The target is Intraflagellar transport protein 122 homolog.

Target sequence: MRAVKLWVDNVRDKDQNPQCIYDLAFHPEGKLLIVTAGSRVLVYDSSDGRVQQTLKGHRDLVYCLSYTRDGSRFASGGADKTVIIWDAESGEGVLKYTHNDSIQCLAYSPVSQLLLSCTSSDIG

Starting binder sequence: MSAAIERAVDEAVEEIEASPDAEGGRTRRVRDEDGRRSVIKDPVRRIGEGRIKPAVIVSPADPSAPVPSQVLMWLLEPDDGDDDDQ

This is the structural model for those sequences.
Amino acid sequence: MRAVKLWVDNVRDKDQNPQCIYDLAFHPEGKLLIVTAGSRVLVYDSSDGRVQQTLKGHRDLVYCLSYTRDGSRFASGGADKTVIIWDAESGEGVLKYTHNDSIQCLAYSPVSQLLLSCTSSDIG
Amino acid sequence: MSAAIERAVDEAVEEIEASPDAEGGRTRRVRDEDGRRSVIKDPVRRIGEGRIKPAVIVSPADPSAPVPSQVLMWLLEPDDGDDDDQ
């Protein structure tokens, strides 16, 4: 078995400079890929690399992404100290939470519908 | 393309070959000799019968840059010695 490049995309900011990517996540069925891109979240078609949606709502860098187990929603969080819950089908932000510090990671609980978020002083 | 990323892709292929029914979207974090970070997500699902599994690698658009800005999608194919044509 070997790996063959299927597609590539160069992520850029509004000034056409390379945009740092901090996290990415597959939809559970694999048809979509979400990727952090500055204050945006890009939704890719996994098969051809087209950006289907650009999700705007964060005011600063997005650091982390998590899908629900069934893929109906995902969460994003980052430097603006907010967590946004998105509807995966429509791409609309359905909830927004503000914390006291930057969001370093997210994980959905499959049992309790809880979203674990963490903040840390230690990422190097 | 970084040699560290190529080694990590080869390792991912070896693990998939060793456990072809293990699907889970495992995450591998790769750091090359310049300190650049990349993330490899293991395949989600086979596309077609056991042939195609996408893997995602994030790498810099400029290989000399210290931060990743490029999304690469890899397709995993059988080797040519496992030819299912005629």

All structures and outcomes here are computed, so each verdict reflects a predicted interface and not a laboratory measurement.

## Round 1: R45Y+W74F

R45Y+W74F gives a predicted improvement in binding over the starting design. The starting binder cannot be placed reliably on the target, whereas the variant settles into a defined position. Its Tyr45, in the second strand, lies against target Phe26, Pro28, Glu29 and Gly30 and hydrogen bonds to the backbone of the last three. Its Phe74, in the fourth strand, rests on target Ala3 and Lys5.

Tyrosine offers both a flat ring and a hydroxyl, which plausibly suits this loop better than a flexible arginine, although the credit cannot be divided between the changes. Both are kept, and the variant becomes the template, the best design so far and the basis for the next change.

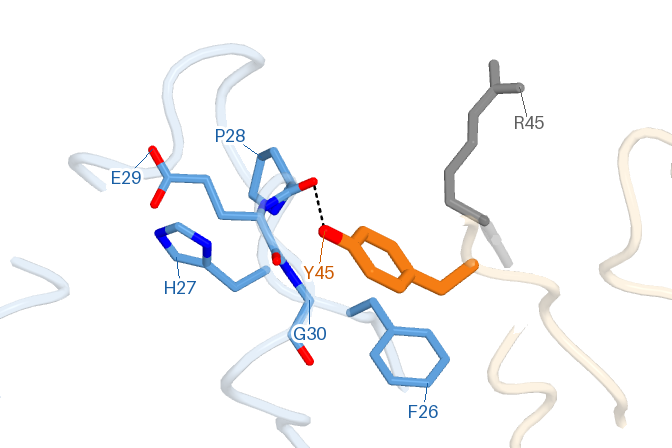
R45Y beside target Phe26 to Gly30, with the old binder laid onto the new pose, the old side chain in gray, the new one in orange and target residues in blue. Throughout, dashed lines are the polar contacts of just the one model drawn; the text goes by what most predictions agree on, which may be fewer bonds.

## Round 2: E77D+D79Y

With E77D+D79Y, binding is predicted to weaken. In the template, binder Glu77 pairs its backbone with target Arg2 at the end of the fourth strand, and Asp79, in the following loop, touches target Met1 and hydrogen bonds to its backbone. The variant has no dependable placement. Shortening one acid and replacing the other with a bulky ring may loosen the hold on the start of the target chain. The template is unchanged.

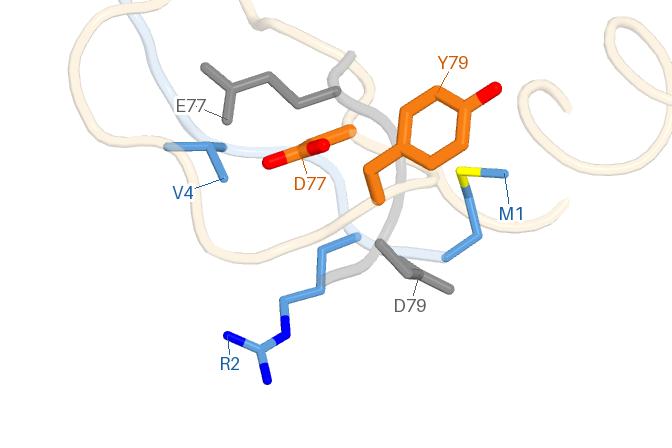
E77D+D79Y with target Met1, Arg2 and Val4.

## Round 3: L76F

If L76F is tested, it is expected to come out about level with the template. Binder Leu76, in the fourth strand, contacts target Ala3, and phenylalanine keeps that contact while also reaching Met1. The site appears to accept either hydrophobic side chain, with no clear benefit from the extra reach. Leu76 stays.

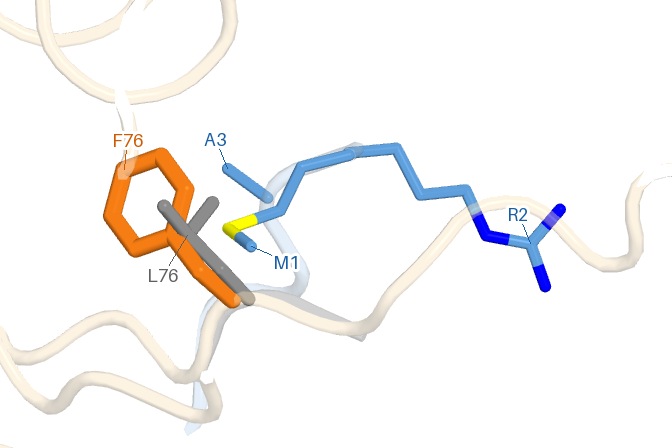
L76F with target Met1, Arg2 and Ala3.

## Round 4: Y45D+E77P

The Y45D+E77P variant is predicted to bind the target less well than the template. The model can no longer position it with confidence. Aspartate at binder position 45 lacks the ring that covers target Phe26 and Pro28, and would bring a negative charge near Glu29. Proline at position 77 has no amide hydrogen and fits poorly in a strand, which could disturb the backbone pairing with target Arg2. Either change could account for the loss, and neither is kept.

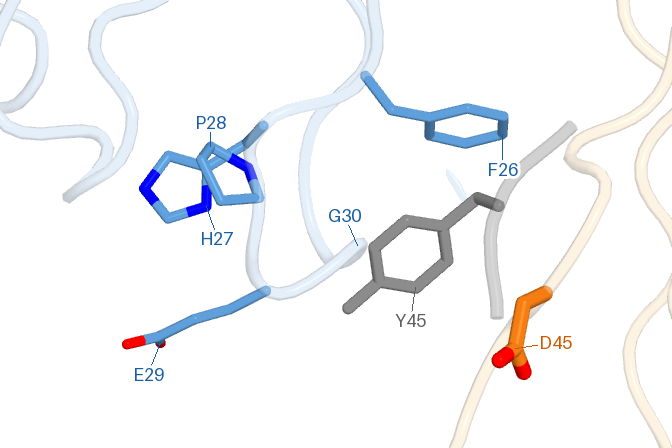
Y45D near target Phe26 to Gly30, with the variant laid onto the earlier design's pose.

## Round 5: P78I

After P78I, the binder shows a predicted loss of affinity relative to the template. Pro78 sits in the loop just past the fourth strand and leans against target Met1. Isoleucine is also nonpolar, yet it leaves the complex without a well-defined arrangement. Proline's rigidity may therefore matter here, perhaps by orienting its neighbors Glu77 and Asp79. Pro78 is retained.

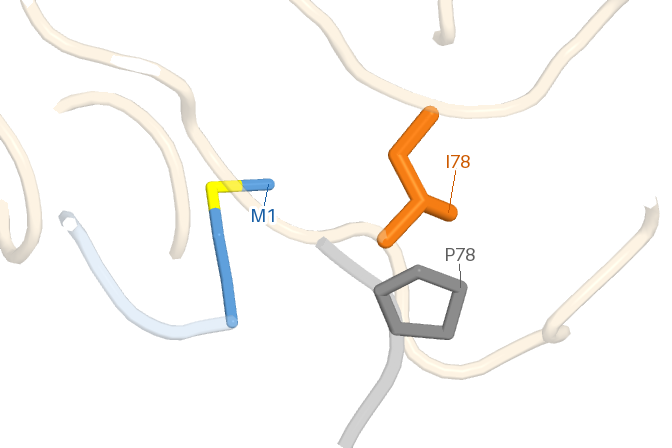
P78I with target Met1.

## Round 6: F74N

F74N in the binder is predicted to make it a poorer partner than the template. Phe74 covers target Ala3 and Lys5, and with asparagine the placement becomes uncertain. A small polar amide probably cannot replace the ring's nonpolar surface, and asparagine is also less suited to strands. This supports phenylalanine over asparagine, but does not isolate its advantage over the original tryptophan. Phe74 remains.

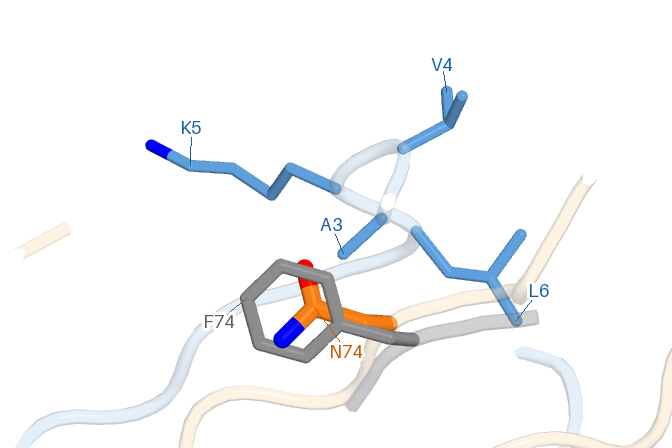
F74N with target Ala3, Val4, Lys5 and Leu6.

## Round 7: V71W

With V71W, predicted binding weakens sharply. Binder Val71, in the fourth strand, nestles among target Trp7, Val35 and Tyr44 while its backbone pairs with Asp9. The tryptophan variant finds no reliable fit. The likely explanation is that this hydrophobic pocket suits a compact, branched side chain, and that a large ring would push the paired strands apart. The change is dropped.

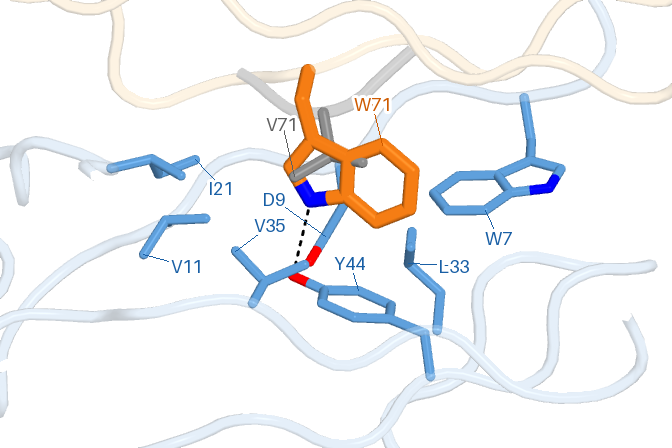
V71W among target Trp7, Asp9, Val11, Ile21, Leu33, Val35 and Tyr44.

## Round 8: P60S

If P60S is tested, it should, by prediction, roughly match the template. Binder Pro60, in the third strand, lies against target Cys20, which serine only grazes. A contact between binder Glu17 and target Met1 also disappears. Neither contact seems to contribute much, and the template keeps Pro60.

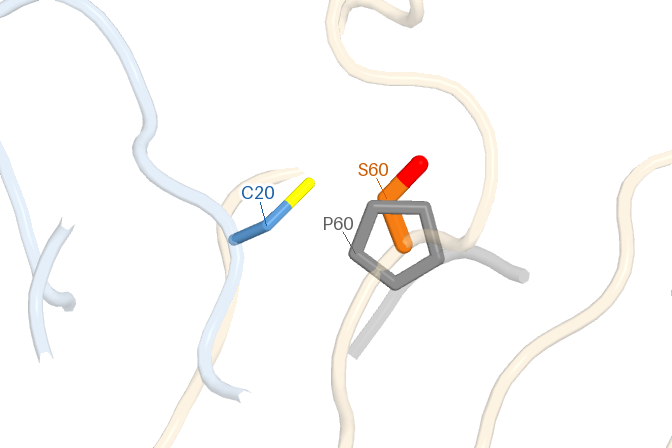
P60S with target Cys20.

## Round 9: E14A

The E14A variant is predicted to bind the target better than the template. Position 14 lies in the binder's first helix, and neither glutamate nor alanine makes a lasting contact with the target. Elsewhere, binder Asp79 gains a contact with target Arg2. Alanine favors helices and might steady the fold, but the local contacts do not explain the gain. E14A enters the template.

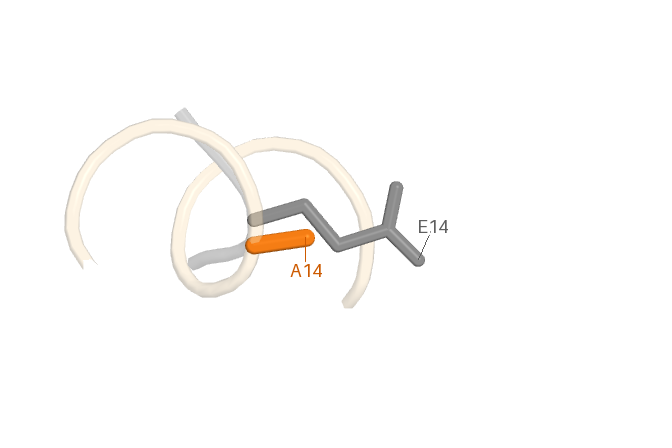
E14A, with no target residue close enough to be drawn.

## Round 10: V44I

After V44I, the binder's computed affinity falls below that of the template. Valine and isoleucine at this second-strand position both only brush target Phe26. The variant adds a hydrogen bond from binder Glu17 to the backbone of target Ala3 and a contact between binder Pro20 and target Met1. These contacts do not account for the decline, and show that a larger interface need not be a better one. Val44 stays.

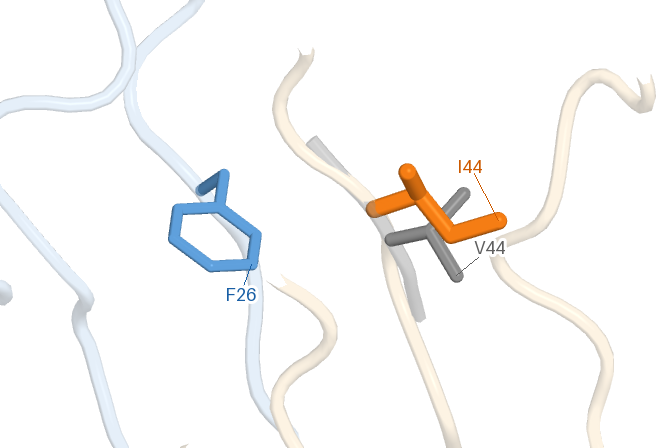
V44I with target Phe26.

## Round 11: V71A+E77Q

V71A+E77Q yields a far poorer predicted binder than the template. No trustworthy arrangement of the complex emerges. Alanine at binder position 71 would underfill the pocket formed by target Trp7, Val35 and Tyr44. Glutamine at position 77 could still pair through its backbone, but removes a negative charge beside target Arg2. Together with round 7, this is consistent with a pocket that needs a valine-sized residue, although E77Q may share the blame. Both changes are discarded.

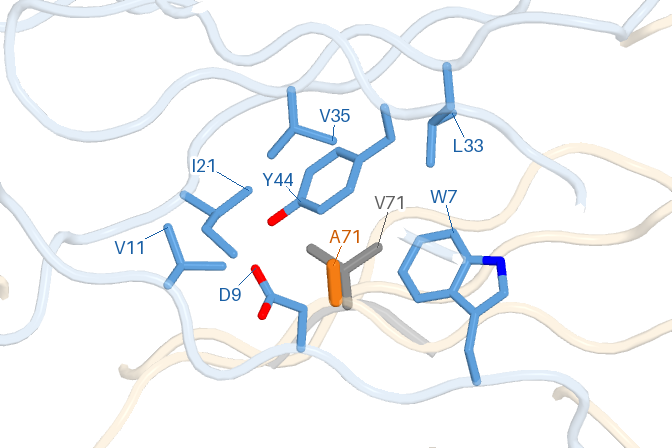
V71A among target Trp7, Asp9, Val11, Ile21, Leu33, Val35 and Tyr44.

## Round 12: P43V

With P43V, predicted binding improves greatly. Proline and valine at this position in the binder's second strand touch the same target residues, Leu24 and Phe26. The new contacts arise elsewhere: binder Ile57 reaches target Tyr22 and Asp23, and binder Met73 reaches Leu33.

Valine favors strands and restores the backbone amide hydrogen that proline lacks. It may therefore make the binder's sheet more regular and seat the neighboring strands more closely, while keeping a nonpolar surface toward the target. P43V is carried forward.

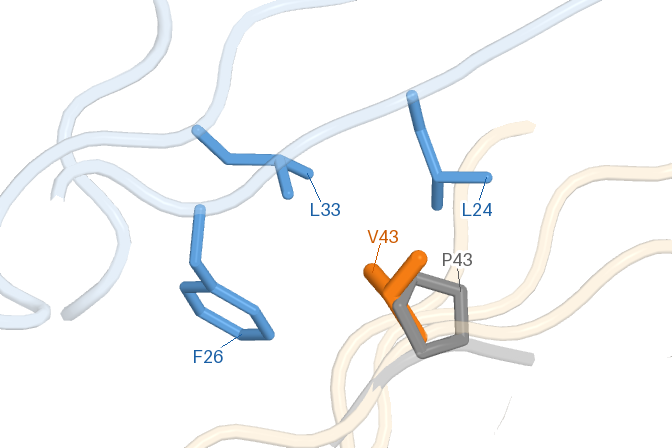
P43V with target Leu24, Phe26 and Leu33.

## Round 13: E17G+L72R

If E17G+L72R is tested, it is expected to come out ahead of the template. Glu17, in the binder's first helix, contacts target Met1, which glycine scarcely reaches. In the fourth strand, Leu72 lies against target Lys5 and Val8. Arginine keeps the Val8 contact but places its positive charge near that of Lys5. Binder Ile57 also loses its contacts with target Tyr22 and Asp23.

Lost contacts and neighboring like charges offer no explanation for an improvement, and neither change is examined alone. Both join the template.

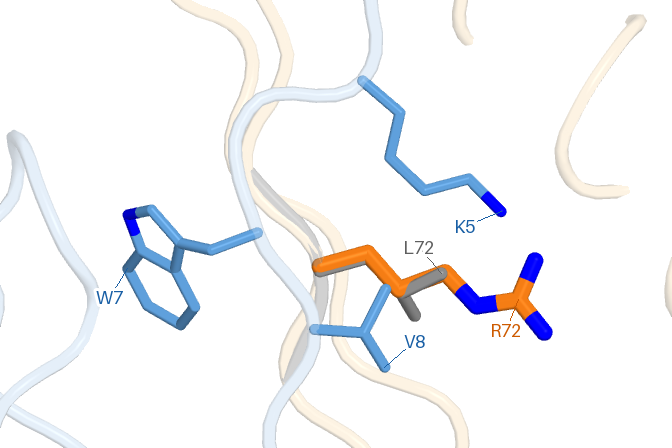
L72R with target Lys5, Trp7 and Val8.

## Round 14: Y45K+V71H

The Y45K+V71H variant is predicted to bind far worse than the template. Its position on the target is left unresolved. Binder Tyr45 at this stage lies against target Phe26, Glu29 and Gly30 and hydrogen bonds to the Glu29 backbone. Lysine could complement the charge of Glu29, but gives up the ring. Histidine at position 71 is larger and more polar than valine, and probably a poor match for the pocket at target Trp7, Val35 and Tyr44. The two effects cannot be separated, and the template stands.

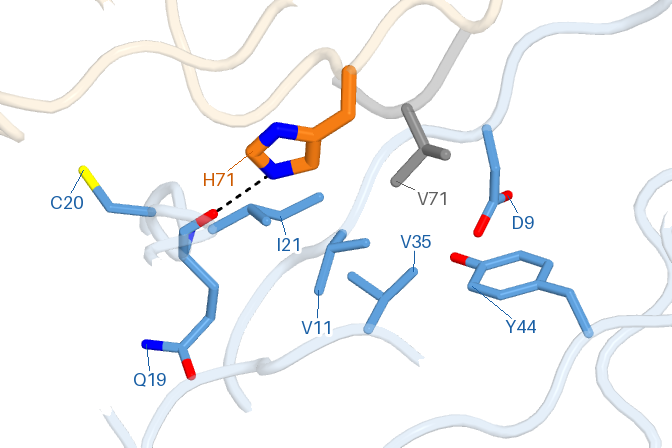
V71H with target Asp9, Val11, Gln19, Cys20, Ile21, Val35 and Tyr44.

## Round 15: K53Y+A55I

After K53Y+A55I, the binder shows a large predicted loss of affinity. Both positions are in its third strand, where Lys53 hydrogen bonds to target Ser46 and Ala55 fits against Phe26 and Leu33. The variant cannot be docked with any certainty. Tyrosine may be unable to reproduce the hydrogen bond, and isoleucine may crowd a space that suits a methyl group. Neither change is adopted.

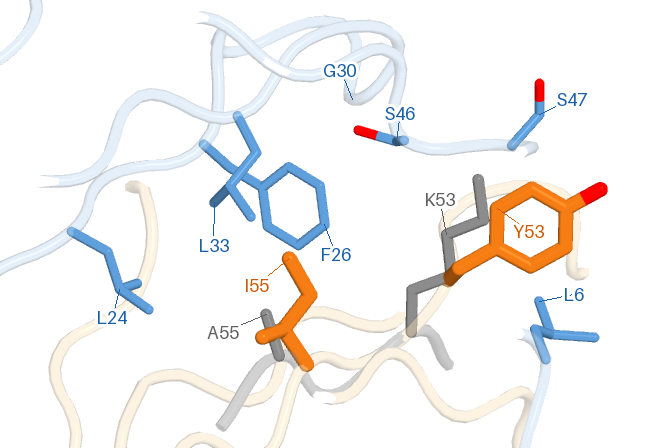
K53Y+A55I with target Leu6, Leu24, Phe26, Gly30, Leu33, Ser46 and Ser47.

## Round 16: V13T

V13T makes for a much poorer predicted binder than the template. Val13, in the binder's first helix, only skims target Ala3, whereas threonine contacts Met1, Arg2 and Ala3 as the binder shifts on the target. Binder Val67 and Pro68 now meet target Cys20, and Pro68 pairs with the Ile21 backbone. In exchange, binder Val43 leaves target Leu24, and the hydrogen bonds from binder Tyr45 to target Glu29 and from binder Lys53 to target Ser46 are lost.

The new contacts apparently do not compensate. Threonine is close to valine in shape, so its polarity may be what alters the seating of the helix. Val13 is retained.

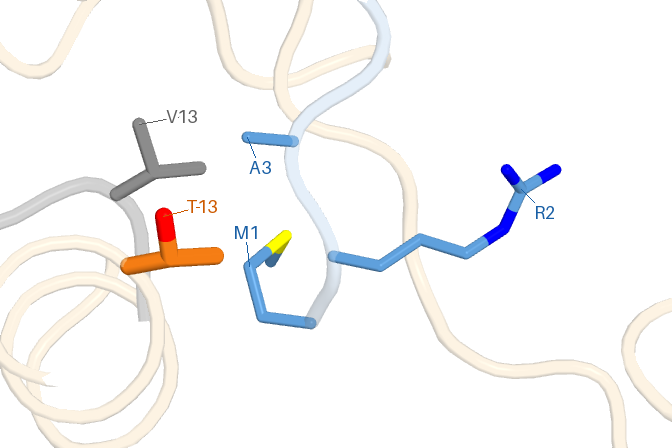
V13T near target Met1, Arg2 and Ala3, with the old binder laid onto the new pose.

## Round 17: G17V+K41M

With G17V+K41M, binding is predicted to weaken severely. Valine at binder position 17 presses against target Met1 and Arg2, where glycine hardly makes contact. In the second strand, Lys41 forms a salt bridge with target Asp23 and touches Leu24, while methionine makes no persistent contact.

The binder moves, and its Arg46 takes over the salt bridge to Asp23, also touching Leu24 and hydrogen bonding to its backbone. Binder Val43 loses target Leu24 and Phe26, and Tyr45 loses Phe26. Losing the charge at position 41 may let the strand slip, although added bulk at position 17 could contribute. Neither change is kept.

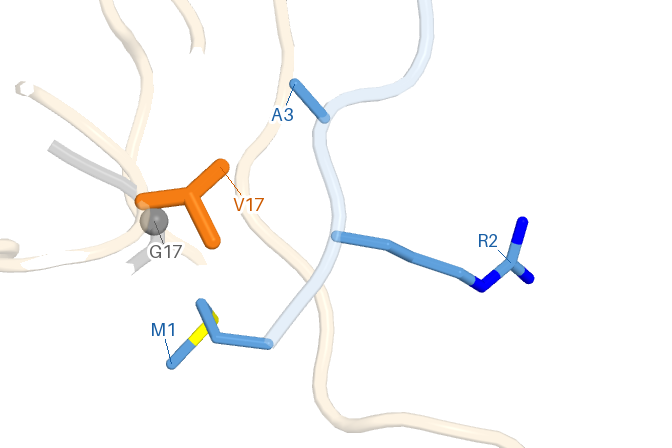
G17V with target Met1, Arg2 and Ala3.

## Final design

The best design is the template from round 13, which carries E14A+E17G+P43V+R45Y+L72R+W74F. It has a confidently modelled interface and is predicted to bind far better than the starting design.

Final binder sequence: MSAAIERAVDEAVAEIGASPDAEGGRTRRVRDEDGRRSVIKDVVYRIGEGRIKPAVIVSPADPSAPVPSQVRMFLLEPDDGDDDDQ

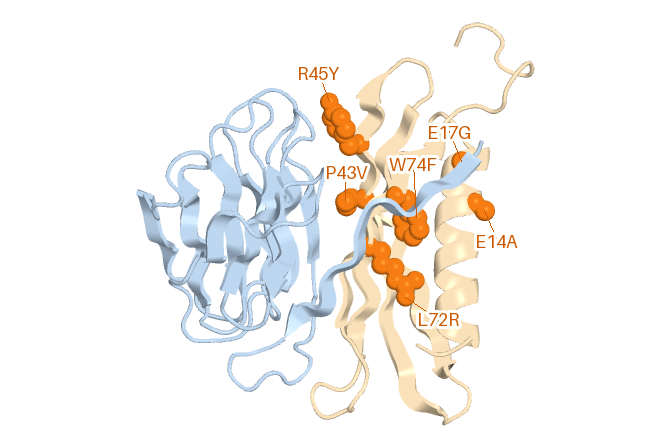
The whole final complex, with the target in pale blue, the binder in pale orange and the side chains that differ from the start as orange spheres.

## What the predictions favor

The predictions favor a binder that lays a strand along the start of the target chain. Binder Ser69, Val71, Met73, Leu75 and Glu77 pair their backbones with target residues between Arg2 and Val11. Position 71 is best served by a compact, branched hydrophobic side chain in the Trp7, Val35 and Tyr44 pocket, and Met73 lies among target Leu6, Trp7, Phe26 and Leu33. Position 74 prefers phenylalanine to asparagine, while position 76 accepts leucine or phenylalanine. At the strand's end, the favored residues are Glu77, which forms a salt bridge with target Arg2, and Pro78 and Asp79 near Met1.

The binder's second and third strands cover the hydrophobic patch at target Leu24, Phe26 and Leu33. Here the favored designs have a strand-forming valine at 43, tyrosine at 45 and a small residue at 55, flanked by Lys41 against target Asp23 and Lys53 against Ser46. Apart from position 43, the evidence for these comes from paired changes.

The predictions argue against resizing Val71, placing proline at 43, replacing Pro78 or Val44 with isoleucine, and putting a polar threonine at 13. They also disfavor new contacts near target Met1 when these come with a shift that costs the second strand its hold on Leu24 or Phe26.